The starting design is an antibody Fv modelled against small ribosomal subunit protein uS17 from Spiroplasma citri, where it sits across a face made mostly of strands. Every structure and outcome here is a prediction, and none comes from an experiment.

Target: MERNSRKVLQGRVISDNLKKTITVLVETYKNHPLYKKRVKYSKKYLAHDEQNQAHIGDKVSIMETRPLSKTKHFRLIEVIEKAIG

Starting design: VH: QVQLVQSGAEVKKPGASVKVSCKASGYIGVWTRIHWVRQAPGQGLEWMGYIFLQSGDTKYNEKFRGKATMTSDTSASTAYMELSSLRSDDTAVYYCARSQGMDLAMDYWGQGTTVTVSS VL: DIVMTQSPSTLSASVGDRVTITCKASQDVYIIVAWYQQKPGKAPKLLISDATKLQSGVPSRFSGSGSGTEFTLTISSLQPDDFATYFCQQSFYLPYTFGQGTKLEIK

Binder residues are marked HC (heavy chain) or LC (light chain), and unmarked residues are the target's. Numbering runs sequentially along each chain.

HC Trp31, HC Phe52 and HC Asp57 gather around Leu18 in a target loop, while HC Arg33 hydrogen-bonds to Asn17 and HC Lys59 pairs with Asp16. HC Met102 lies against Thr23, Lys44, Tyr45 and Leu46, and both HC Asp103 and LC Asp50 form salt bridges with Lys44. Light-chain loops cover the nonpolar Ile14, Leu25 and Ile56.

## Variant 1

Predicted binding after HC Val30→Asp + LC Ile32→Leu is slightly better than that of the starting design. In CDR-H1, the valine has no steady contact, and the aspartate just grazes Leu18. In CDR-L1, the leucine keeps Ile14 but gives up Leu25, and several nearby light-chain contacts also fall away. The contacts do not explain the gain, and neither swap can be credited alone. Both carry forward.

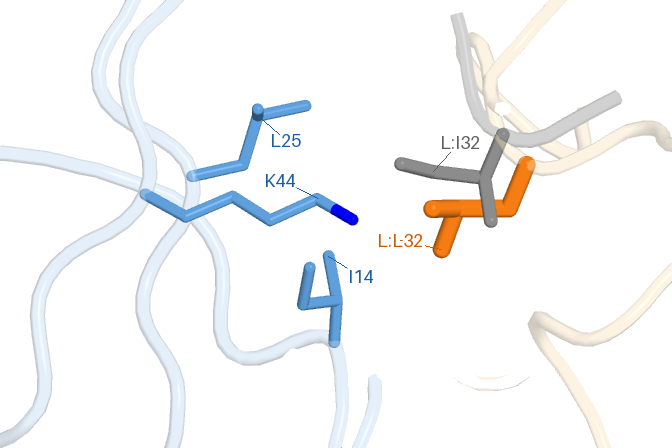
LC Ile32→Leu, with the old side chain in gray, the new one in orange, and target Ile14, Leu25 and Lys44 in blue. Each close-up shows one of several predicted models, with close polar atoms joined by dashes; the text counts only contacts that most of the models share.

## Variant 2

With HC Asp57→Tyr, the modelled hold on the target loosens sharply relative to the best design so far. The CDR-H2 aspartate rests against Leu18, whereas the tyrosine variant cannot be placed reliably. A large neutral ring may be a poor substitute for a short acid beside this loop. The aspartate stays.

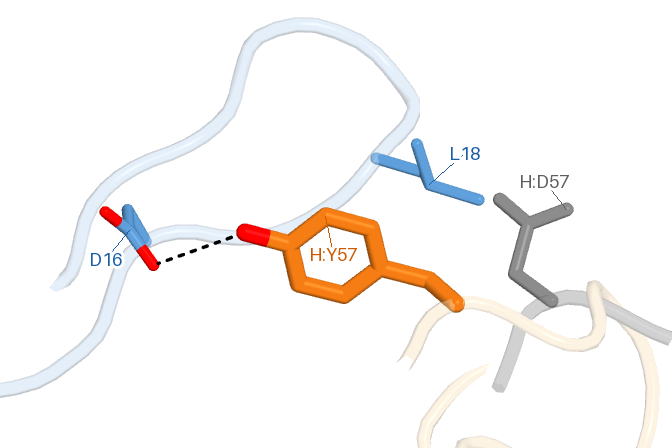
HC Asp57→Tyr with target Asp16 and Leu18.

## Variant 3

If the binder takes on LC Tyr30→Ser, its engagement is expected to stay about the same. The CDR-L1 tyrosine hydrogen-bonds to Arg12 and lies against it and Leu25, while serine only brushes Leu25 and Glu27. New hydrogen bonds from HC Tyr50 to Asn17 and from HC Lys59 to the Asp16 backbone may offset the loss. The swap is not kept.

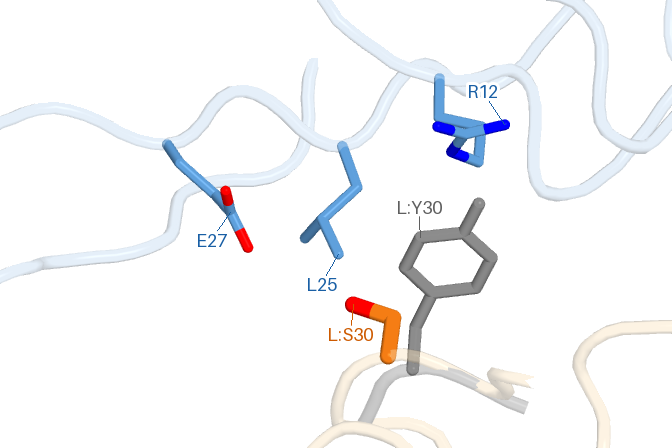
LC Tyr30→Ser with target Arg12, Leu25 and Glu27.

## Variant 4

For HC Trp31→Leu, the computed binding outlook is slightly positive. This CDR-H1 tryptophan touches Asn17, Leu18 and Thr21. Leucine keeps the first two and trades Thr21 for Leu46, so a smaller aliphatic side chain may fit more comfortably between the loop and that nonpolar strand residue. This becomes the best design so far.

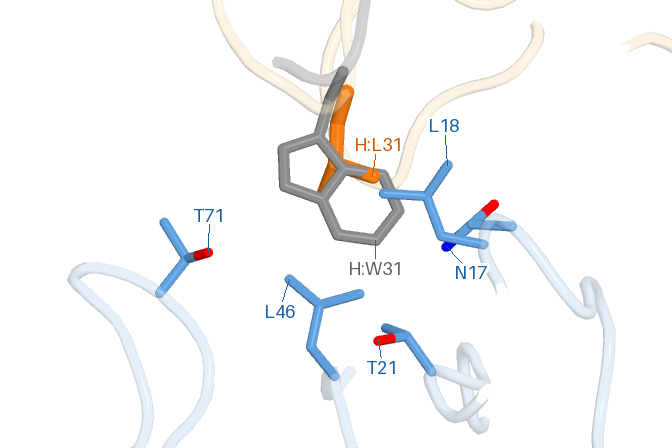
HC Trp31→Leu among target Asn17, Leu18, Thr21 and Leu46.

## Variant 5

Predicted binding after LC Asp50→Trp + LC Tyr93→Phe is on par with that of the best design so far, but in a different pose. In CDR-L2, the salt bridge to Lys44 gives way to tryptophan contacts with Val8 and Met63. In CDR-L3, the ring leaves Ile56 for Glu50 and Gln51. The tie therefore says little about how either swap suits the original site, and neither is kept.

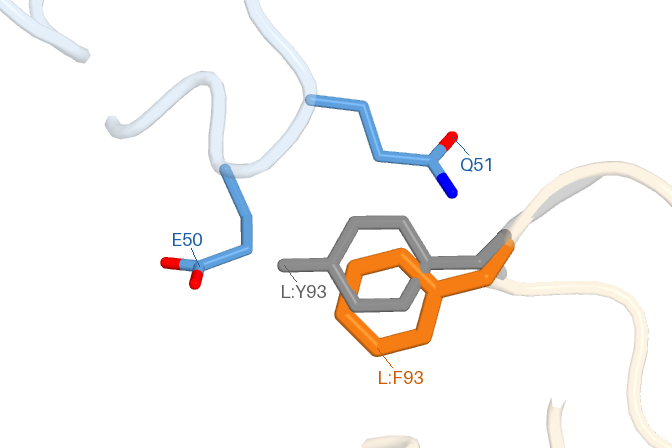
LC Tyr93→Phe with target Glu50 and Gln51, the old binder laid onto the new pose.

## Variant 6

With HC Asp57→Asn, the predicted hold loosens greatly, and no dependable pose remains. The aspartate only skims Leu18 and Lys19 in the best design so far, too little to explain the drop. Since asparagine is nearly the same size, the missing negative charge near Lys19 is a plausible cause. The swap is dropped.

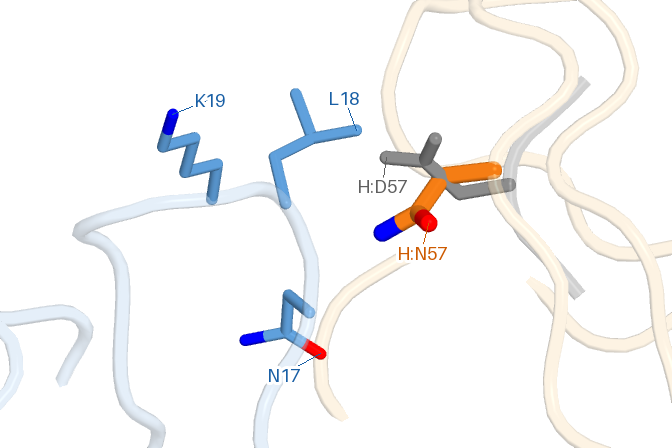
HC Asp57→Asn with target Asn17, Leu18 and Lys19.

## Variant 7

If the binder takes on LC Tyr30→Ser, now alongside HC Leu31, its engagement is expected to suffer. Serine again gives up the Arg12 hydrogen bond and most contact with Leu25. HC Ser55 picks up Lys19, but the extra hydrogen bonds of variant 3 are not gained, which may be why the same swap costs more here. The tyrosine stays.

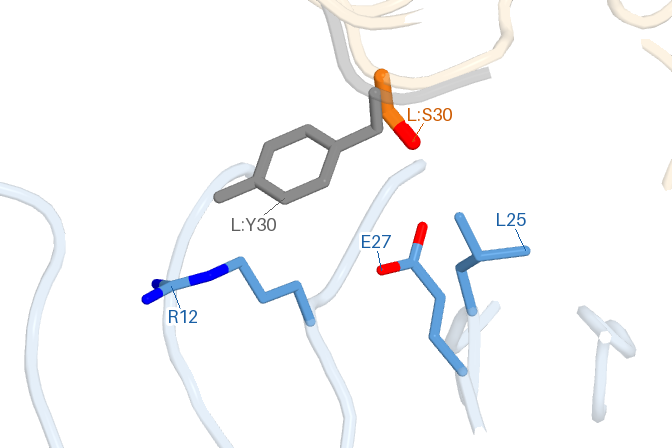
LC Tyr30→Ser beside target Arg12, Leu25 and Glu27.

## Variant 8

For LC Ile31→Phe, the predicted binding outlook is positive. The CDR-L1 isoleucine reaches only Leu25, while phenylalanine spans Leu25, Ser42 and Lys44. A broad ring probably covers this strand surface more fully, including the nonpolar stem of the lysine.

The pose shifts as well. HC Arg33 gains a hydrogen bond to Ser15, HC Leu31 meets Thr21 and HC Ser55 meets Lys19, while HC Phe52 leaves Leu18 and LC Tyr30 lets go of Arg12. This is now the best design so far.

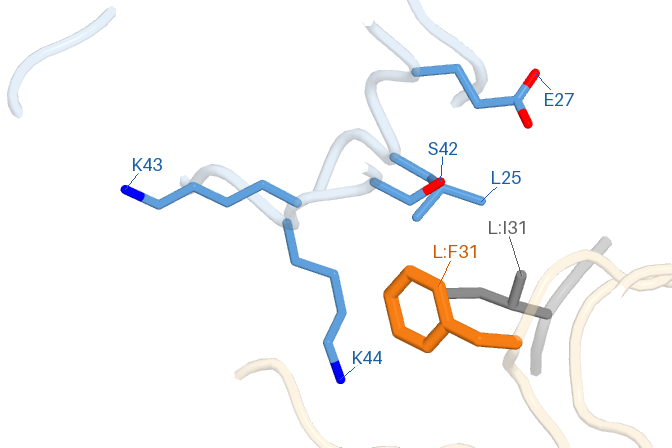
LC Ile31→Phe with target Leu25, Glu27, Ser42, Lys43 and Lys44.

## Variant 9

Computed binding after HC Asp57→Asn + LC Tyr30→Ser is worse than that of the best design so far. In the shifted pose, the aspartate sits against Asn17 and Leu18 and hydrogen-bonds to the Leu18 backbone. Asparagine still touches Leu18 but bonds to the Asn17 backbone instead. Serine replaces the tyrosine's cover of Leu25 and Glu27 with a hydrogen bond to Glu27. Either change could be responsible, and both are dropped.

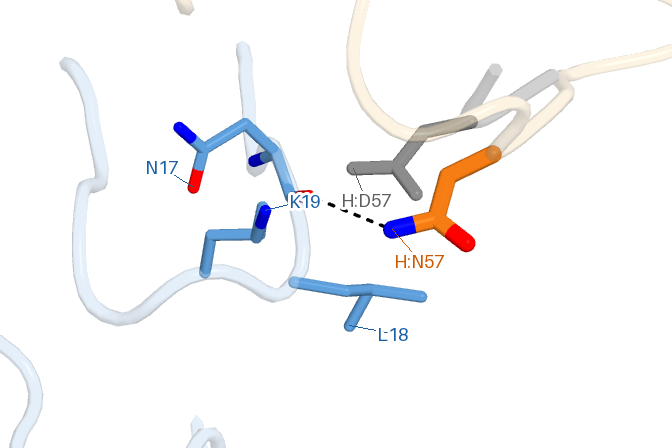
HC Asp57→Asn beside target Asn17, Leu18 and Lys19.

## Variant 10

With HC Phe52→Ile + HC Asp57→His, the modelled hold becomes far looser, and the binder finds no convincing placement. Both original CDR-H2 residues touch Asn17, and the aspartate also bonds to the Leu18 backbone. Removing the ring and the acid together may leave this loop poorly supported. Neither swap is kept.

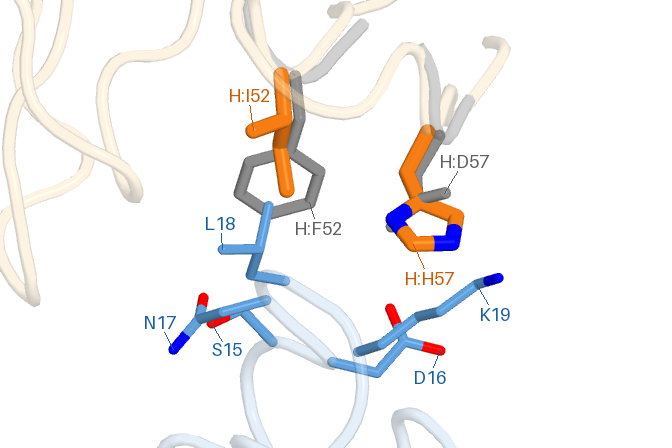
HC Phe52→Ile + HC Asp57→His with target Ser15 through Lys19.

## Variant 11

If the binder takes on HC Asp57→Val + LC Leu32→Glu, its engagement is predicted to be badly impaired. Valine's side chain cannot hydrogen-bond to the Leu18 backbone, and glutamate puts a charge where leucine meets the nonpolar Ile14. Both are plausible penalties, though the new pose is too uncertain to confirm either. The pair is set aside.

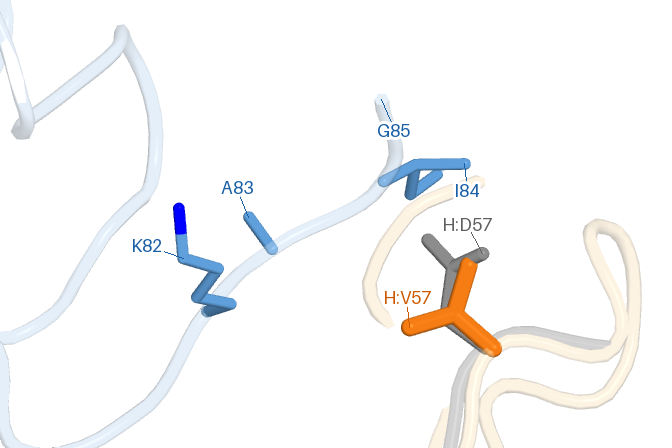
HC Asp57→Val with target Lys82 through Gly85, the old binder laid onto the new pose.

## Variant 12

For LC Asp50→Ile + LC Phe92→Trp, the computed binding outlook is strongly negative, with no trustworthy pose. Isoleucine removes one of the acids paired with Lys44. In CDR-L3, tryptophan may be too bulky for the spot that phenylalanine fills against Arg12, Ile14 and Leu25. The two effects cannot be separated, and neither swap carries forward.

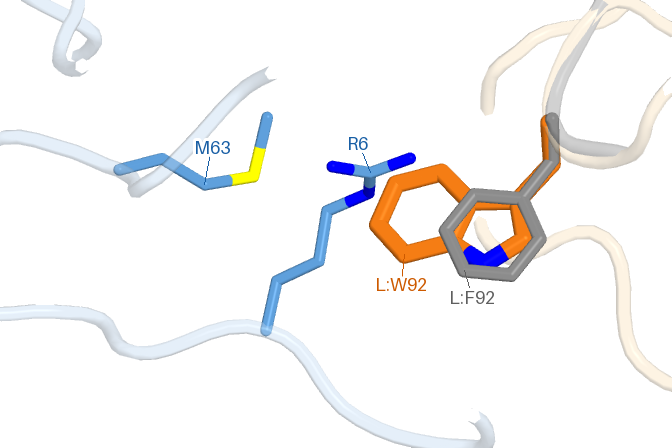
LC Phe92→Trp with target Arg6 and Met63, the old binder laid onto the new pose.

## Variant 13

Predicted binding after HC Asp57→Lys is worse than that of the best design so far. Lysine stays against Asn17 and Leu18 and forms a salt bridge with Asp16, but the Leu18 backbone bond disappears, and HC Lys59 loses its own bridge to Asp16. The two lysines appear to compete for one acid, so the new pairing only replaces an old one. The aspartate stays.

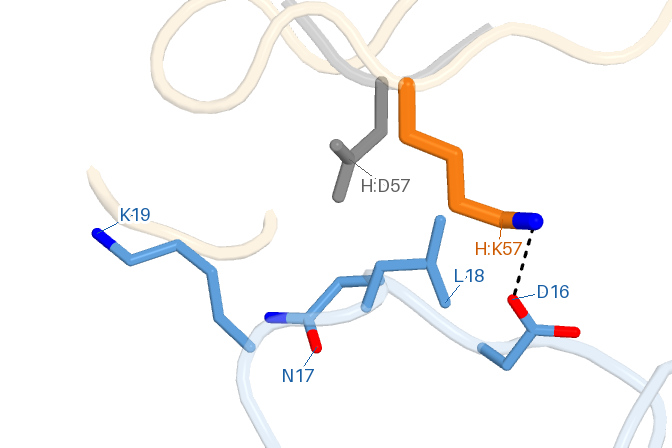
HC Asp57→Lys with target Asp16, Asn17, Leu18 and Lys19.

## Variant 14

With HC Lys59→Tyr, the modelled hold probably loosens. The CDR-H2 lysine pairs with Asp16 and touches Ile56. Tyrosine contacts both and hydrogen-bonds to the side chain and backbone of Asp16, but these neutral interactions may not repay the lost salt bridge. The lysine is retained.

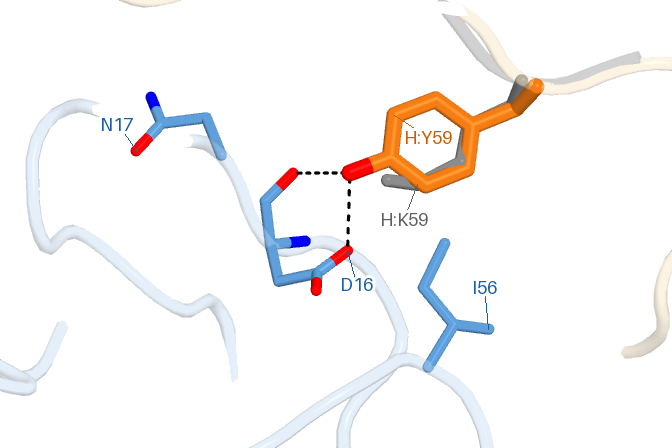
HC Lys59→Tyr with target Asp16, Asn17 and Ile56.

## Variant 15

If the binder takes on HC Asp57→Gln + HC Lys59→Asn, its engagement is expected to fall steeply. The original residues supply the Leu18 backbone bond and the Asp16 salt bridge. With neutral amides of different reach in their places, CDR-H2 may lose both attachments, although no reliable pose is available to show it. Both swaps are dropped.

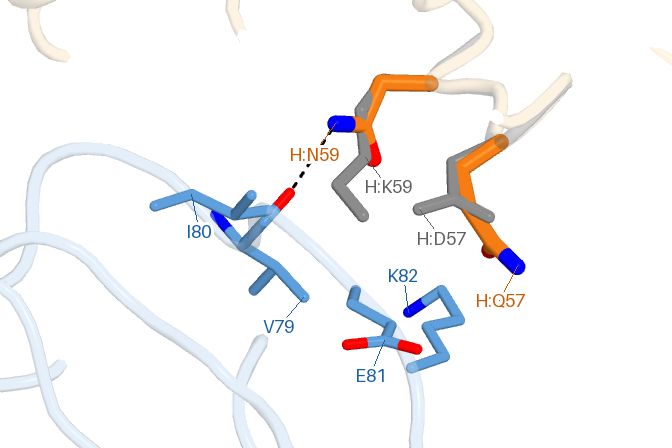
HC Asp57→Gln + HC Lys59→Asn with target Val79 through Lys82, the old binder laid onto the new pose.

## Variant 16

For HC Asp57→Thr + LC Tyr30→Ser, the predicted binding outlook is negative. Threonine remains against Asn17 and Leu18, but the backbone hydrogen bond moves from Leu18 to Asn17. Serine bonds to Glu27 and leaves Leu25, and LC Phe92 loses Arg12. As in variant 9, new polar contacts seem not to make up for the acid and the ring. Neither swap is kept.

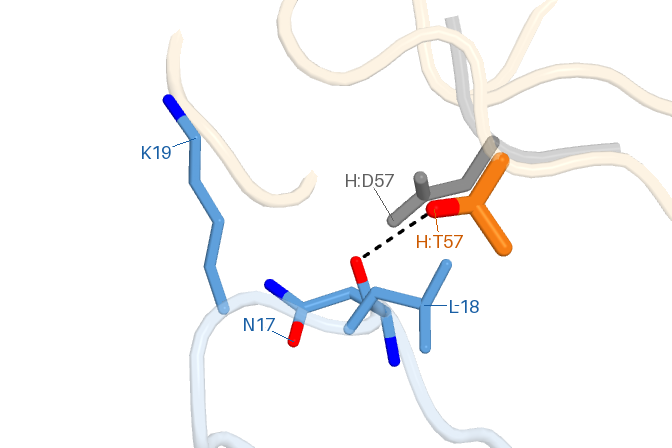
HC Asp57→Thr with target Asn17, Leu18 and Lys19.

## Variant 17

Computed binding after HC Arg33→Asn + HC Met102→Ser is far worse than that of the best design so far, and the pose is unresolved. Asparagine may be too short to reach Ser15 from CDR-H1 as arginine does. In CDR-H3, serine offers little to replace methionine's long nonpolar contact with Thr23, Lys44, Tyr45 and Leu46. Either loss could dominate, and both original residues stay.

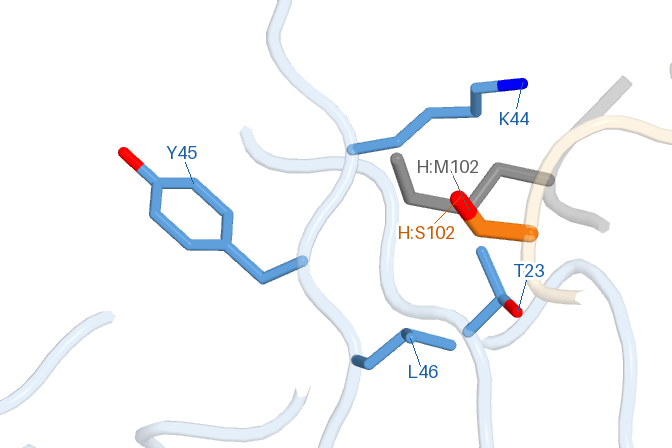
HC Met102→Ser with target Thr23, Lys44, Tyr45 and Leu46.

## Variant 18

With HC Phe52→Asn, the predicted hold loosens. Phenylalanine leans on Asn17, whereas asparagine bonds to that residue's backbone and touches Leu18. Meanwhile HC Leu31 moves from Thr21 and Leu46 to Leu18 and Lys19, and HC Ser55 loses Lys19. The ring may matter partly by keeping its neighbors in position, and it is retained.

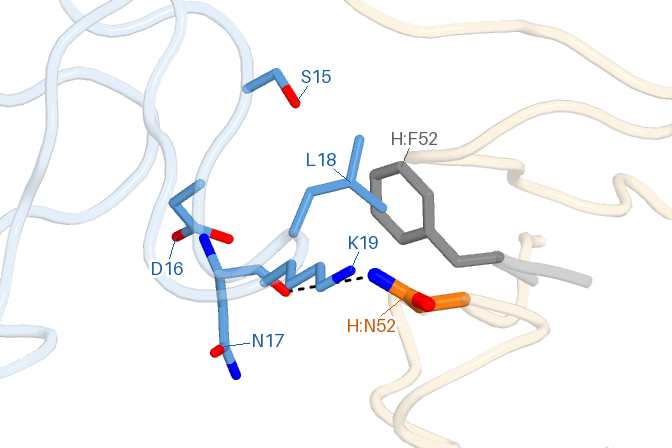
HC Phe52→Asn with target Ser15 through Lys19.

## Variant 19

If the binder takes on HC Met102→Tyr + LC Tyr30→Val, its engagement is expected to be severely impaired. A rigid tyrosine may not fit where flexible methionine lies along the strand and makes a backbone hydrogen bond to Lys44. Valine may also fall short of Leu25 and Glu27. No credible pose emerges to test either idea, and both swaps are dropped.

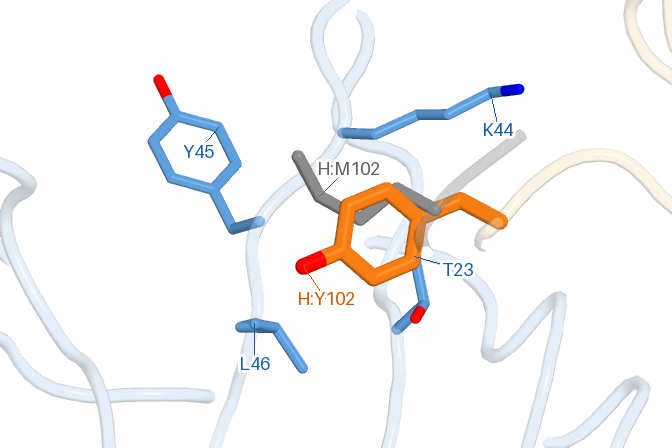
HC Met102→Tyr with target Thr23, Lys44, Tyr45 and Leu46.

## The resulting design

The best design overall is variant 8, which carries HC Val30→Asp + HC Trp31→Leu + LC Ile31→Phe + LC Ile32→Leu. Its predicted binding is far better than that of the start, and its interface is modelled with moderate confidence. In this pose, HC Asp30 forms a salt bridge with Lys19.

Final design: VH: QVQLVQSGAEVKKPGASVKVSCKASGYIGDLTRIHWVRQAPGQGLEWMGYIFLQSGDTKYNEKFRGKATMTSDTSASTAYMELSSLRSDDTAVYYCARSQGMDLAMDYWGQGTTVTVSS VL: DIVMTQSPSTLSASVGDRVTITCKASQDVYFLVAWYQQKPGKAPKLLISDATKLQSGVPSRFSGSGSGTEFTLTISSLQPDDFATYFCQQSFYLPYTFGQGTKLEIK

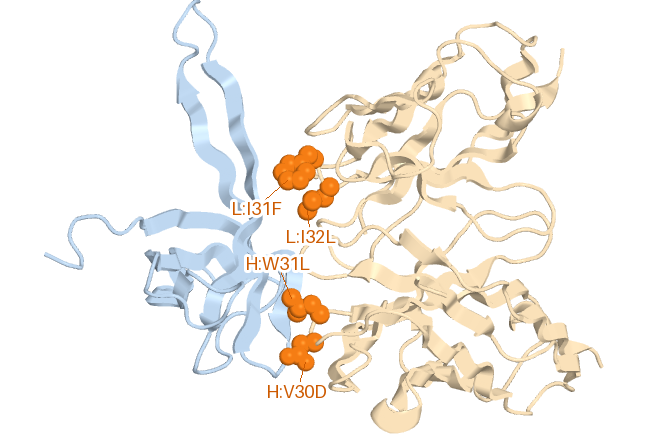
The whole final complex, with the target in pale blue, the binder in pale orange and the side chains that differ from the start as orange spheres.

## What this target wants

Along Ser15 to Lys19, the predictions favor well-placed charges: HC Asp57 at the Leu18 backbone, probably HC Lys59 opposite Asp16, and, less directly tested, HC Asp30 by Lys19 and HC Arg33 by Ser15. Beside them, they favor a ring at HC 52 and slightly prefer leucine to tryptophan at HC 31.

On the strands, they favor nonpolar cover, with LC Phe31 across Leu25, Ser42 and Lys44 and LC Tyr30 next to it. The favored design also sets HC Met102 against Thr23 and Leu46, surrounds Ile14 with LC Leu32, LC Phe92 and HC Leu104, and pairs Lys44 with HC Asp103 and LC Asp50, though none of these is tested alone.

Above all, the predictions argue against replacing HC Asp57, since every variant that does so fares worse. They also discourage trading an aromatic contact or a salt bridge for a neutral hydrogen bond, and adding a second lysine to compete for Asp16.